# Side chain replacements in a minibinder for tRNA dimethylallyltransferase

The target is bacterial tRNA dimethylallyltransferase.

Target sequence: MKKNILVIAGPTSVGKTDISIKIAKKLNGEIISTDSMQIYKEMNIGSAKISKEEMNDVPHHLIDIIAPEEEFSVSEYRELCLKAISDIHNRGKLPILVGGTGLYIDSVTCNMNFTESEKDDEYRDYLWALAEKEGNEKLHSLLKEIDPKSYENIHMNNRKRVIRALEVYKTTGKPFSSYNEVNKKYDVPYNIFYYVLNMDRVSLYERINHRVDLMLEKGLLEEVIALKKSGLTPSMQSMQGIGYKELMYYLEGSIPLEKAIEMIKQGTRNYAKRQLTWFRRDKRAVFLDKDILSEEEIIDKITNDIMNS

Starting binder sequence: SDLSQLQDEYVSEILDEFIRFREEFIEEGLFSPALFDALERTRIVKENFKDMSKEETFKEIQYLEFGY

Every structure here, and every gain, loss or tie, is computed rather than measured.

## Q to I at position 62

Problem: With Q to I at position 62, would you expect a stronger or weaker binder?

Solution: Far weaker, by prediction. In the binder's third helix, Q62 hydrogen bonds to the backbone of target F72 and V74. Isoleucine's side chain cannot, which may explain why this candidate has no reliable pose. Q62 stays.

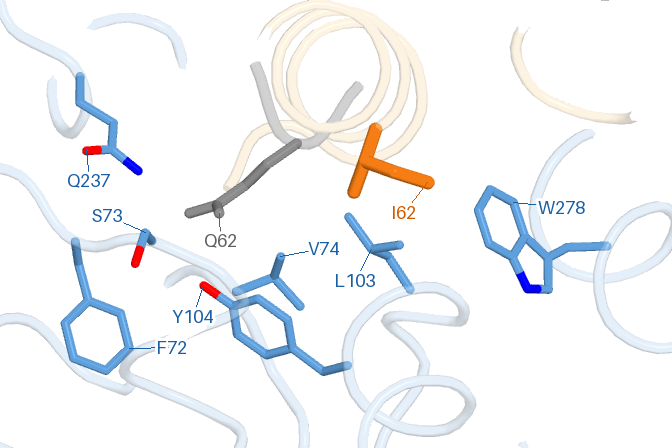
Q (gray) to I (orange) at position 62, overlaid on the earlier pose, with target F72, S73 and V74 in blue. Throughout, dashed lines are the polar contacts of just the one model drawn; the text goes by what most predictions agree on, which may be fewer bonds.

## Y to F at position 68

Problem: You are deciding whether to order the candidate with Y to F at position 68. Would you expect it to hold the target more or less tightly than the best design so far?

Solution: Far less tightly, as modelled. The binder's terminal Y68 hydrogen bonds to target E246. Phenylalanine lacks the hydroxyl and yields no trustworthy pose, suggesting that this bond matters. Y68 stays.

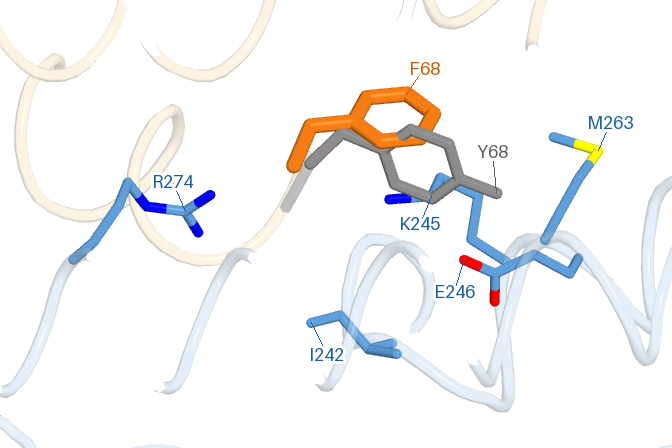
Y to F at position 68, near target E246 and M263.

## E to K at position 17

Problem: Any binding penalty from E to K at position 17?

Solution: Yes, a predicted penalty. In the binder's first helix, E17 forms a salt bridge with target R281. Lysine probably repels that arginine, though its placement is uncertain. The replacement is dropped.

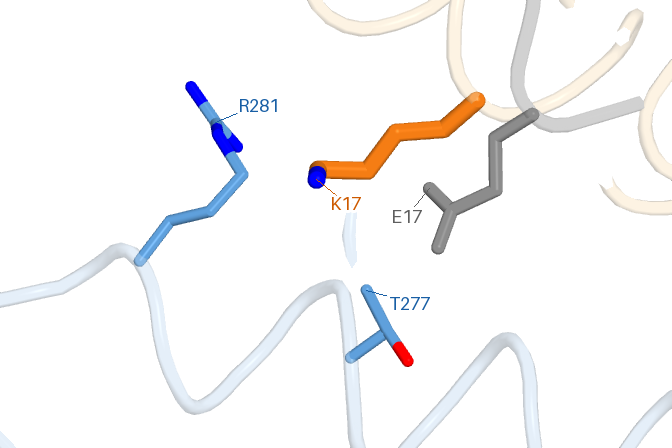
E to K at position 17, near target T277 and R281.

## Q to K at position 7

Problem: Would Q to K at position 7 strengthen or weaken binding?

Solution: It greatly weakens predicted binding. Q7, in the binder's first helix, hydrogen bonds to the backbone of target N113. Lysine gives no dependable pose, perhaps because this spot suits a neutral amide. Q7 stays.

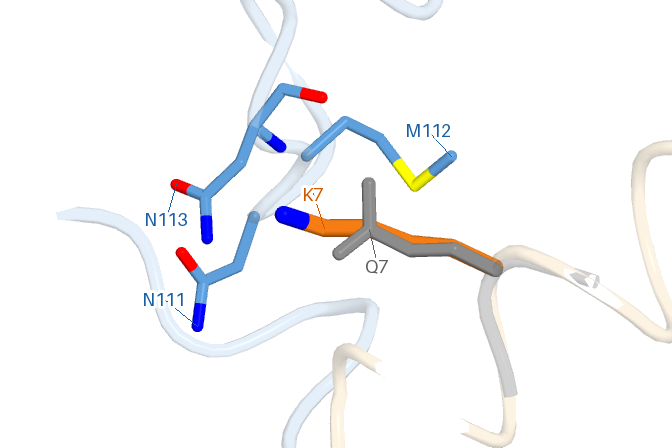
Q to K at position 7, overlaid on the earlier pose beside target N113.

## E to D at position 17

Problem: Does a candidate with E to D at position 17 bind better or worse?

Solution: Better; computed binding improves. Binder D17 keeps the salt bridge to target R281 but loses contact with target T277. The shorter acid may hold the charge pair more favorably. This becomes the best design so far.

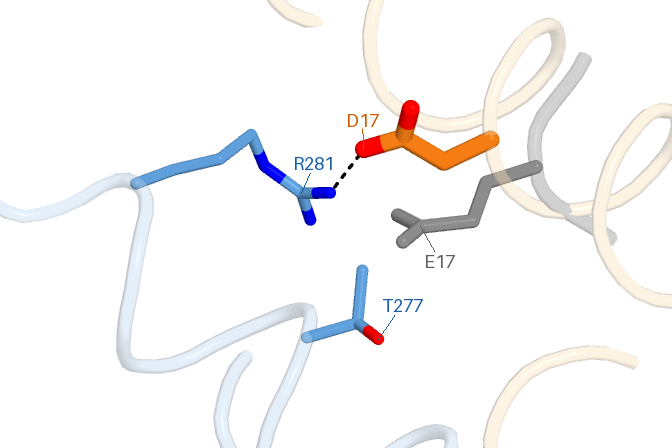
E to D at position 17, near target T277 and R281.

## K to S at position 54, Q to I at position 62

Problem: Is there a cost to combining K to S at position 54 with Q to I at position 62?

Solution: Yes, a large predicted cost, and neither is kept. Binder K54 contacts target T115 and E116, while binder Q62 bonds to the target backbone. The candidate cannot be placed reliably. I62 is predicted to be damaging alone, so S54 need not be responsible.

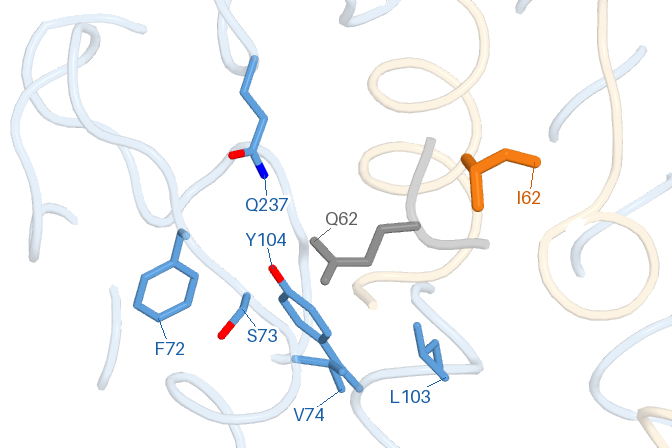
Q to I at position 62, overlaid on the earlier pose beside target F72 and V74.

## F to L at position 21

Problem: Would you call the binder stronger or weaker after F to L at position 21?

Solution: Far stronger, by prediction. This first-helix residue still rests against target K273 and R274, and both it and binder D17 now touch target T277. The smaller side chain may let the helices fit more closely. L21 is carried forward.

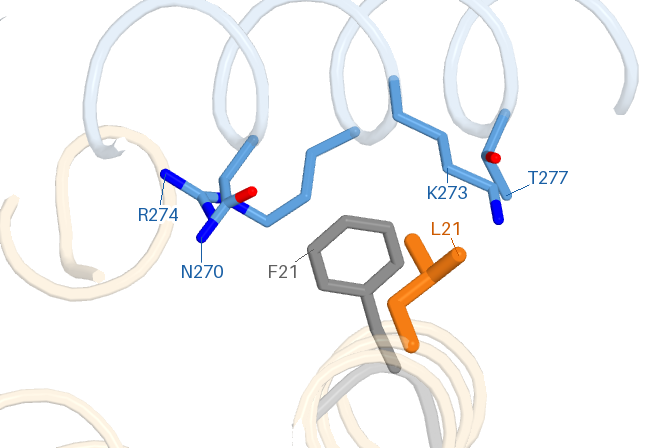
F to L at position 21, near target K273, R274 and T277.

## L to D at position 30, F to N at position 66

Problem: Do L to D at position 30 and F to N at position 66 help or hurt?

Solution: They help modelled binding, and both are kept. The binder's loop residue 30 stays against target Q266 and gains a hydrogen bond to target N270. Binder residue 66 trades packing on target M37, I242 and Y271 for a hydrogen bond to target S36. Either polar contact could contribute.

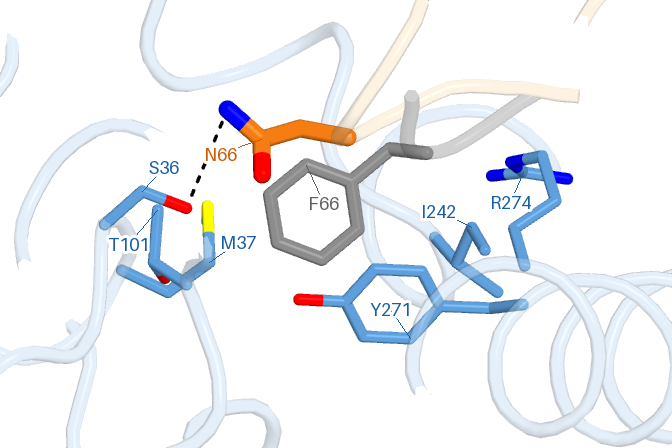
F to N at position 66, near target S36, M37 and Y271.

## L to S at position 3

Problem: Any penalty from L to S at position 3?

Solution: None is predicted, and no bonus either. This binder loop residue grazes target N111 before and target R164 after, probably too lightly to matter. L3 stays.

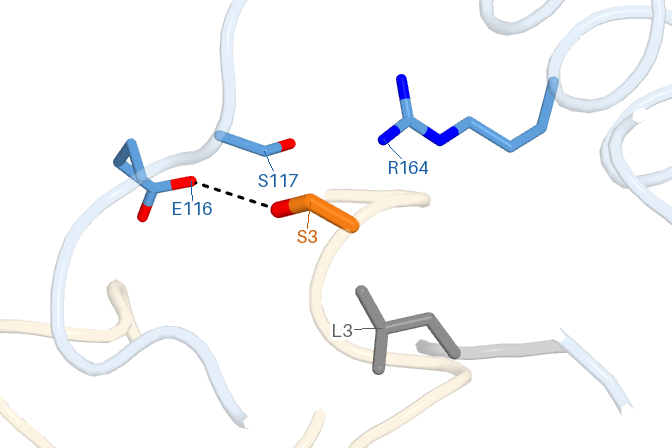
L to S at position 3, with the old binder overlaid on the new pose near target R164.

## F to Y at position 25

Problem: Is the binder stronger or weaker with F to Y at position 25?

Solution: Neither; predicted binding is comparable. In the binder's first helix, F25 lies against target N270, K273 and R274. Tyrosine hydrogen bonds to target R274 and the N270 backbone but packs less, apparently an even trade. F25 stays.

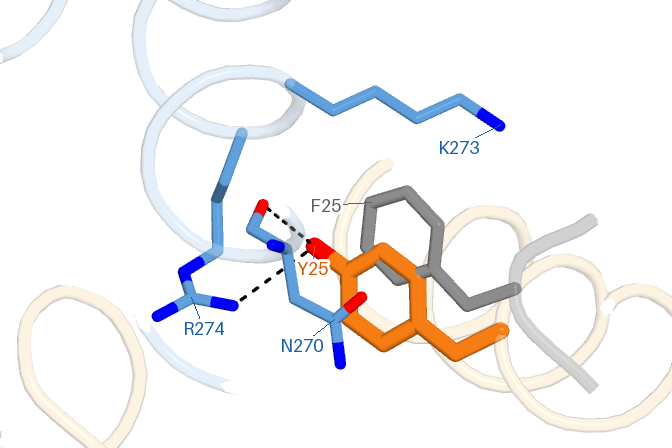
F to Y at position 25, near target N270, K273 and R274.

## S to T at position 1

Problem: Does S to T at position 1 improve on the best design so far or fall behind it?

Solution: Computed binding is about the same. Binder S1 has no lasting target contact, and the similar threonine only brushes target N180. S1 stays.

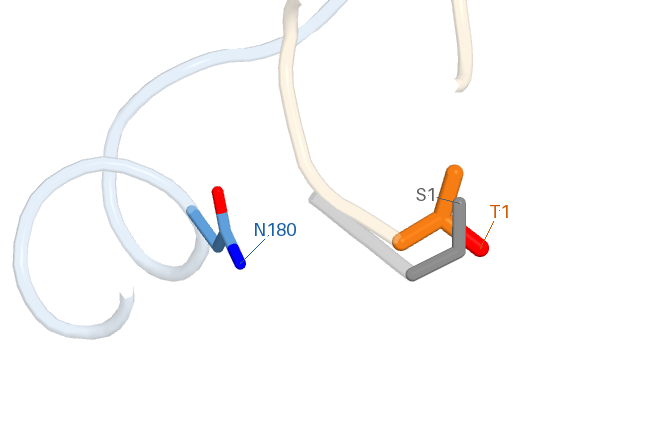
S to T at position 1, near target N180.

## L to W at position 21, Y to H at position 68

Problem: Do L to W at position 21 and Y to H at position 68 carry a penalty?

Solution: Yes, by prediction, and both are dropped. Binder W21 hydrogen bonds to target T277 but loses target K273, while binder H68 keeps the bond to target E246 without the packing. Excess bulk at position 21 would fit leucine's advantage over phenylalanine, but the replacements' effects cannot be separated.

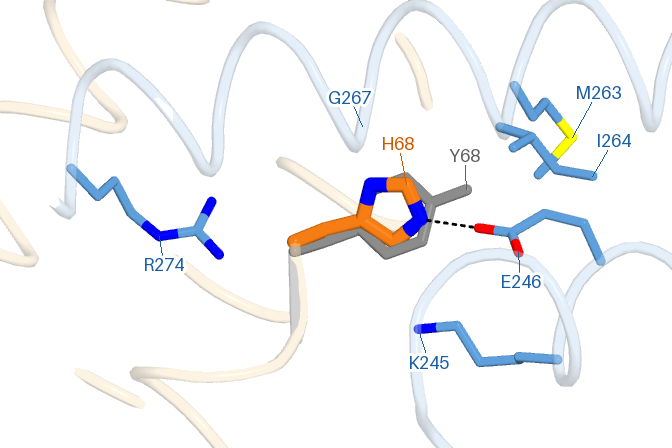
Y to H at position 68, near target E246 and R274.

## D to L at position 8, A to F at position 34

Problem: With D to L at position 8 and A to F at position 34, is binding stronger or weaker?

Solution: Stronger, as modelled, and both are kept. Neither original residue touches the target steadily. Now F34, in the binder's second helix, nestles against target K245, E246, Y249 and M263, while binder L8 skims target R161. The ring's packing is a plausible cause, though it is not tested alone.

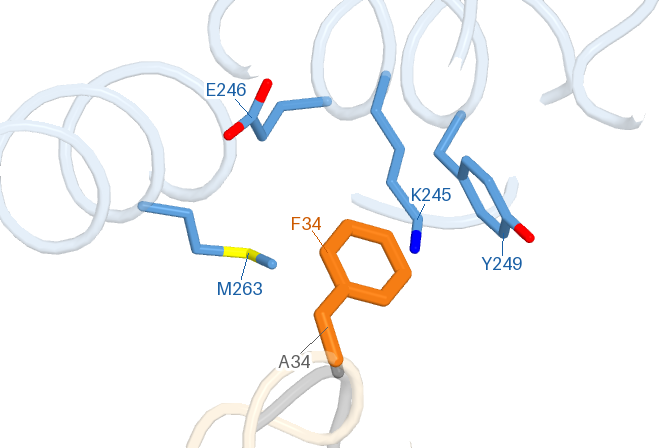
A to F at position 34, near target K245, E246, Y249 and M263.

## L to D at position 6, F to Y at position 25

Problem: Does a candidate with L to D at position 6 and F to Y at position 25 bind better or worse?

Solution: About the same, by prediction. Binder residue 6 loses packing on target K185 but keeps its backbone bond to target N180. Binder Y25 again exchanges some packing for hydrogen bonds. Neither is kept.

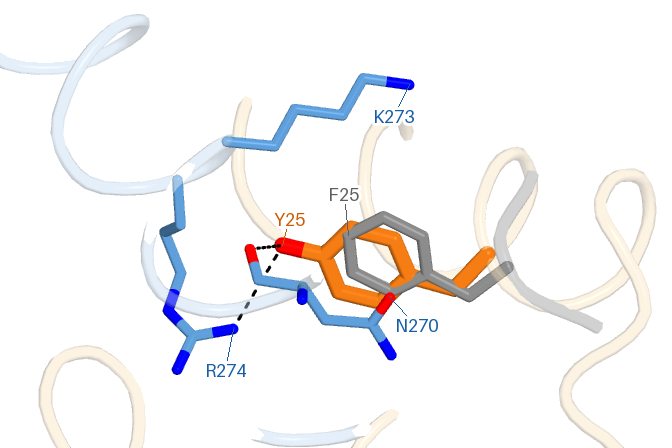
F to Y at position 25, beside target N270 and R274.

## F to D at position 25

Problem: Any cost to F to D at position 25?

Solution: No computed cost, and no gain. Binder D25 hydrogen bonds to target N270 and forms a salt bridge with target K273, which may compensate for the missing ring. F25 stays.

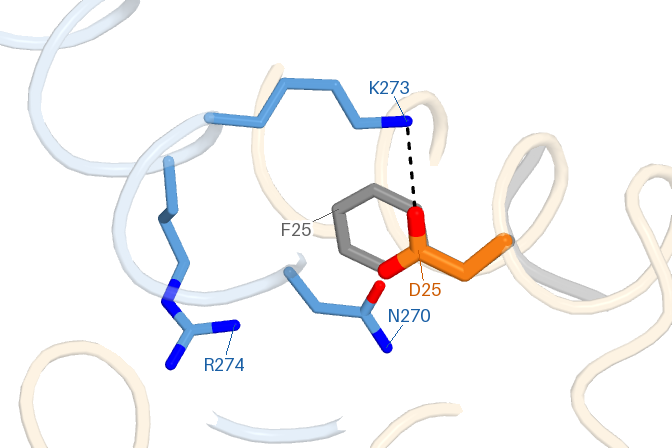
F to D at position 25, near target N270 and K273.

## Q to R at position 62

Problem: Would Q to R at position 62 give a stronger or weaker binder?

Solution: Neither, by prediction. Binder R62 gives up the bonds to target F72 and V74 for others to target Y40, Y104 and the S36 backbone. Unlike isoleucine, arginine can find substitute polar partners, which probably explains the tie. Q62 stays.

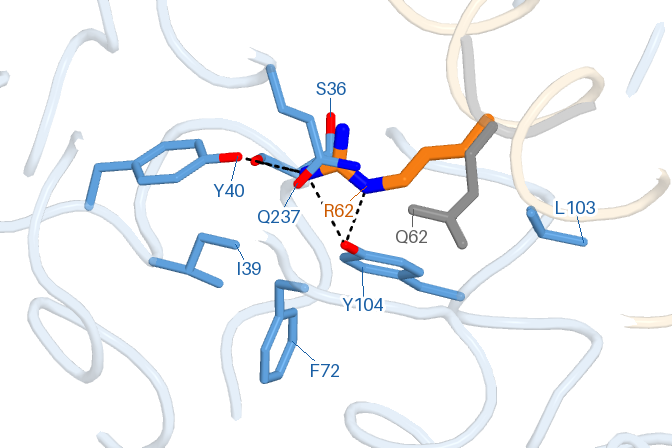
Q to R at position 62, near target S36, Y40 and Y104.

## K to A at position 54

Problem: Is there a penalty for K to A at position 54?

Solution: Neither penalty nor bonus is predicted. In the binder's third helix, K54 hydrogen bonds to the backbone of target N113 and T115, whereas alanine scarcely reaches target F114 and E116. The contacts do not explain the tie. K54 stays.

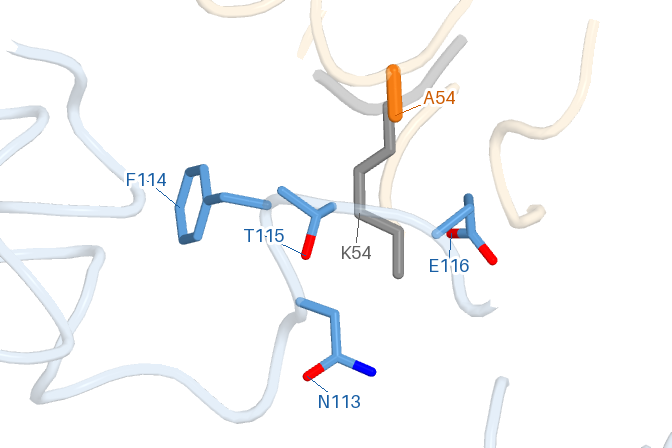
K to A at position 54, near target N113, F114 and T115.

## What the target wants from a binder

The best design overall carries L8, D17, L21, D30, F34 and N66, and is predicted to bind far better than the start.

Final sequence: SDLSQLQLEYVSEILDDFIRLREEFIEEGDFSPFLFDALERTRIVKENFKDMSKEETFKEIQYLENGY

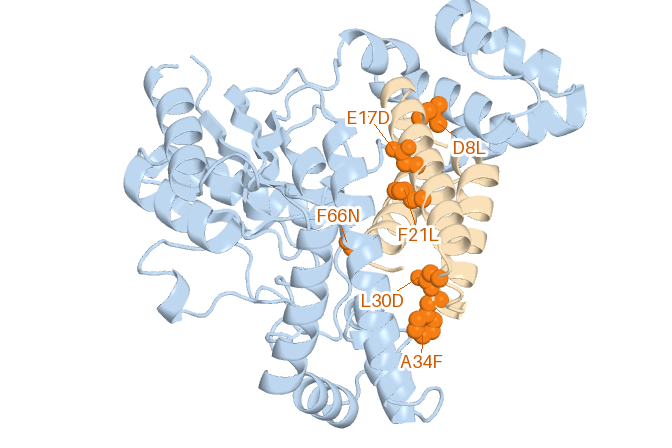
The final complex, with the target pale blue, the binder pale orange and the changed side chains as orange spheres.

Along the binder's first helix, the predictions favor glutamine at position 7 for the target backbone, a short acid at 17 facing target R281, and a medium-sized hydrophobic residue at 21. Toward the other end, they favor a hydrogen-bonding side chain at 62 and tyrosine at 68 for target E246. Polar D30 with N66, and hydrophobic L8 with F34, are supported as pairs. Binder positions 1, 3, 25 and 54 tolerate the single replacements tried, so an added hydrogen bond is not automatically a gain.

The predictions argue against lysine at 7 or 17, isoleucine at 62, phenylalanine at 68 and, probably, large aromatic rings at 21.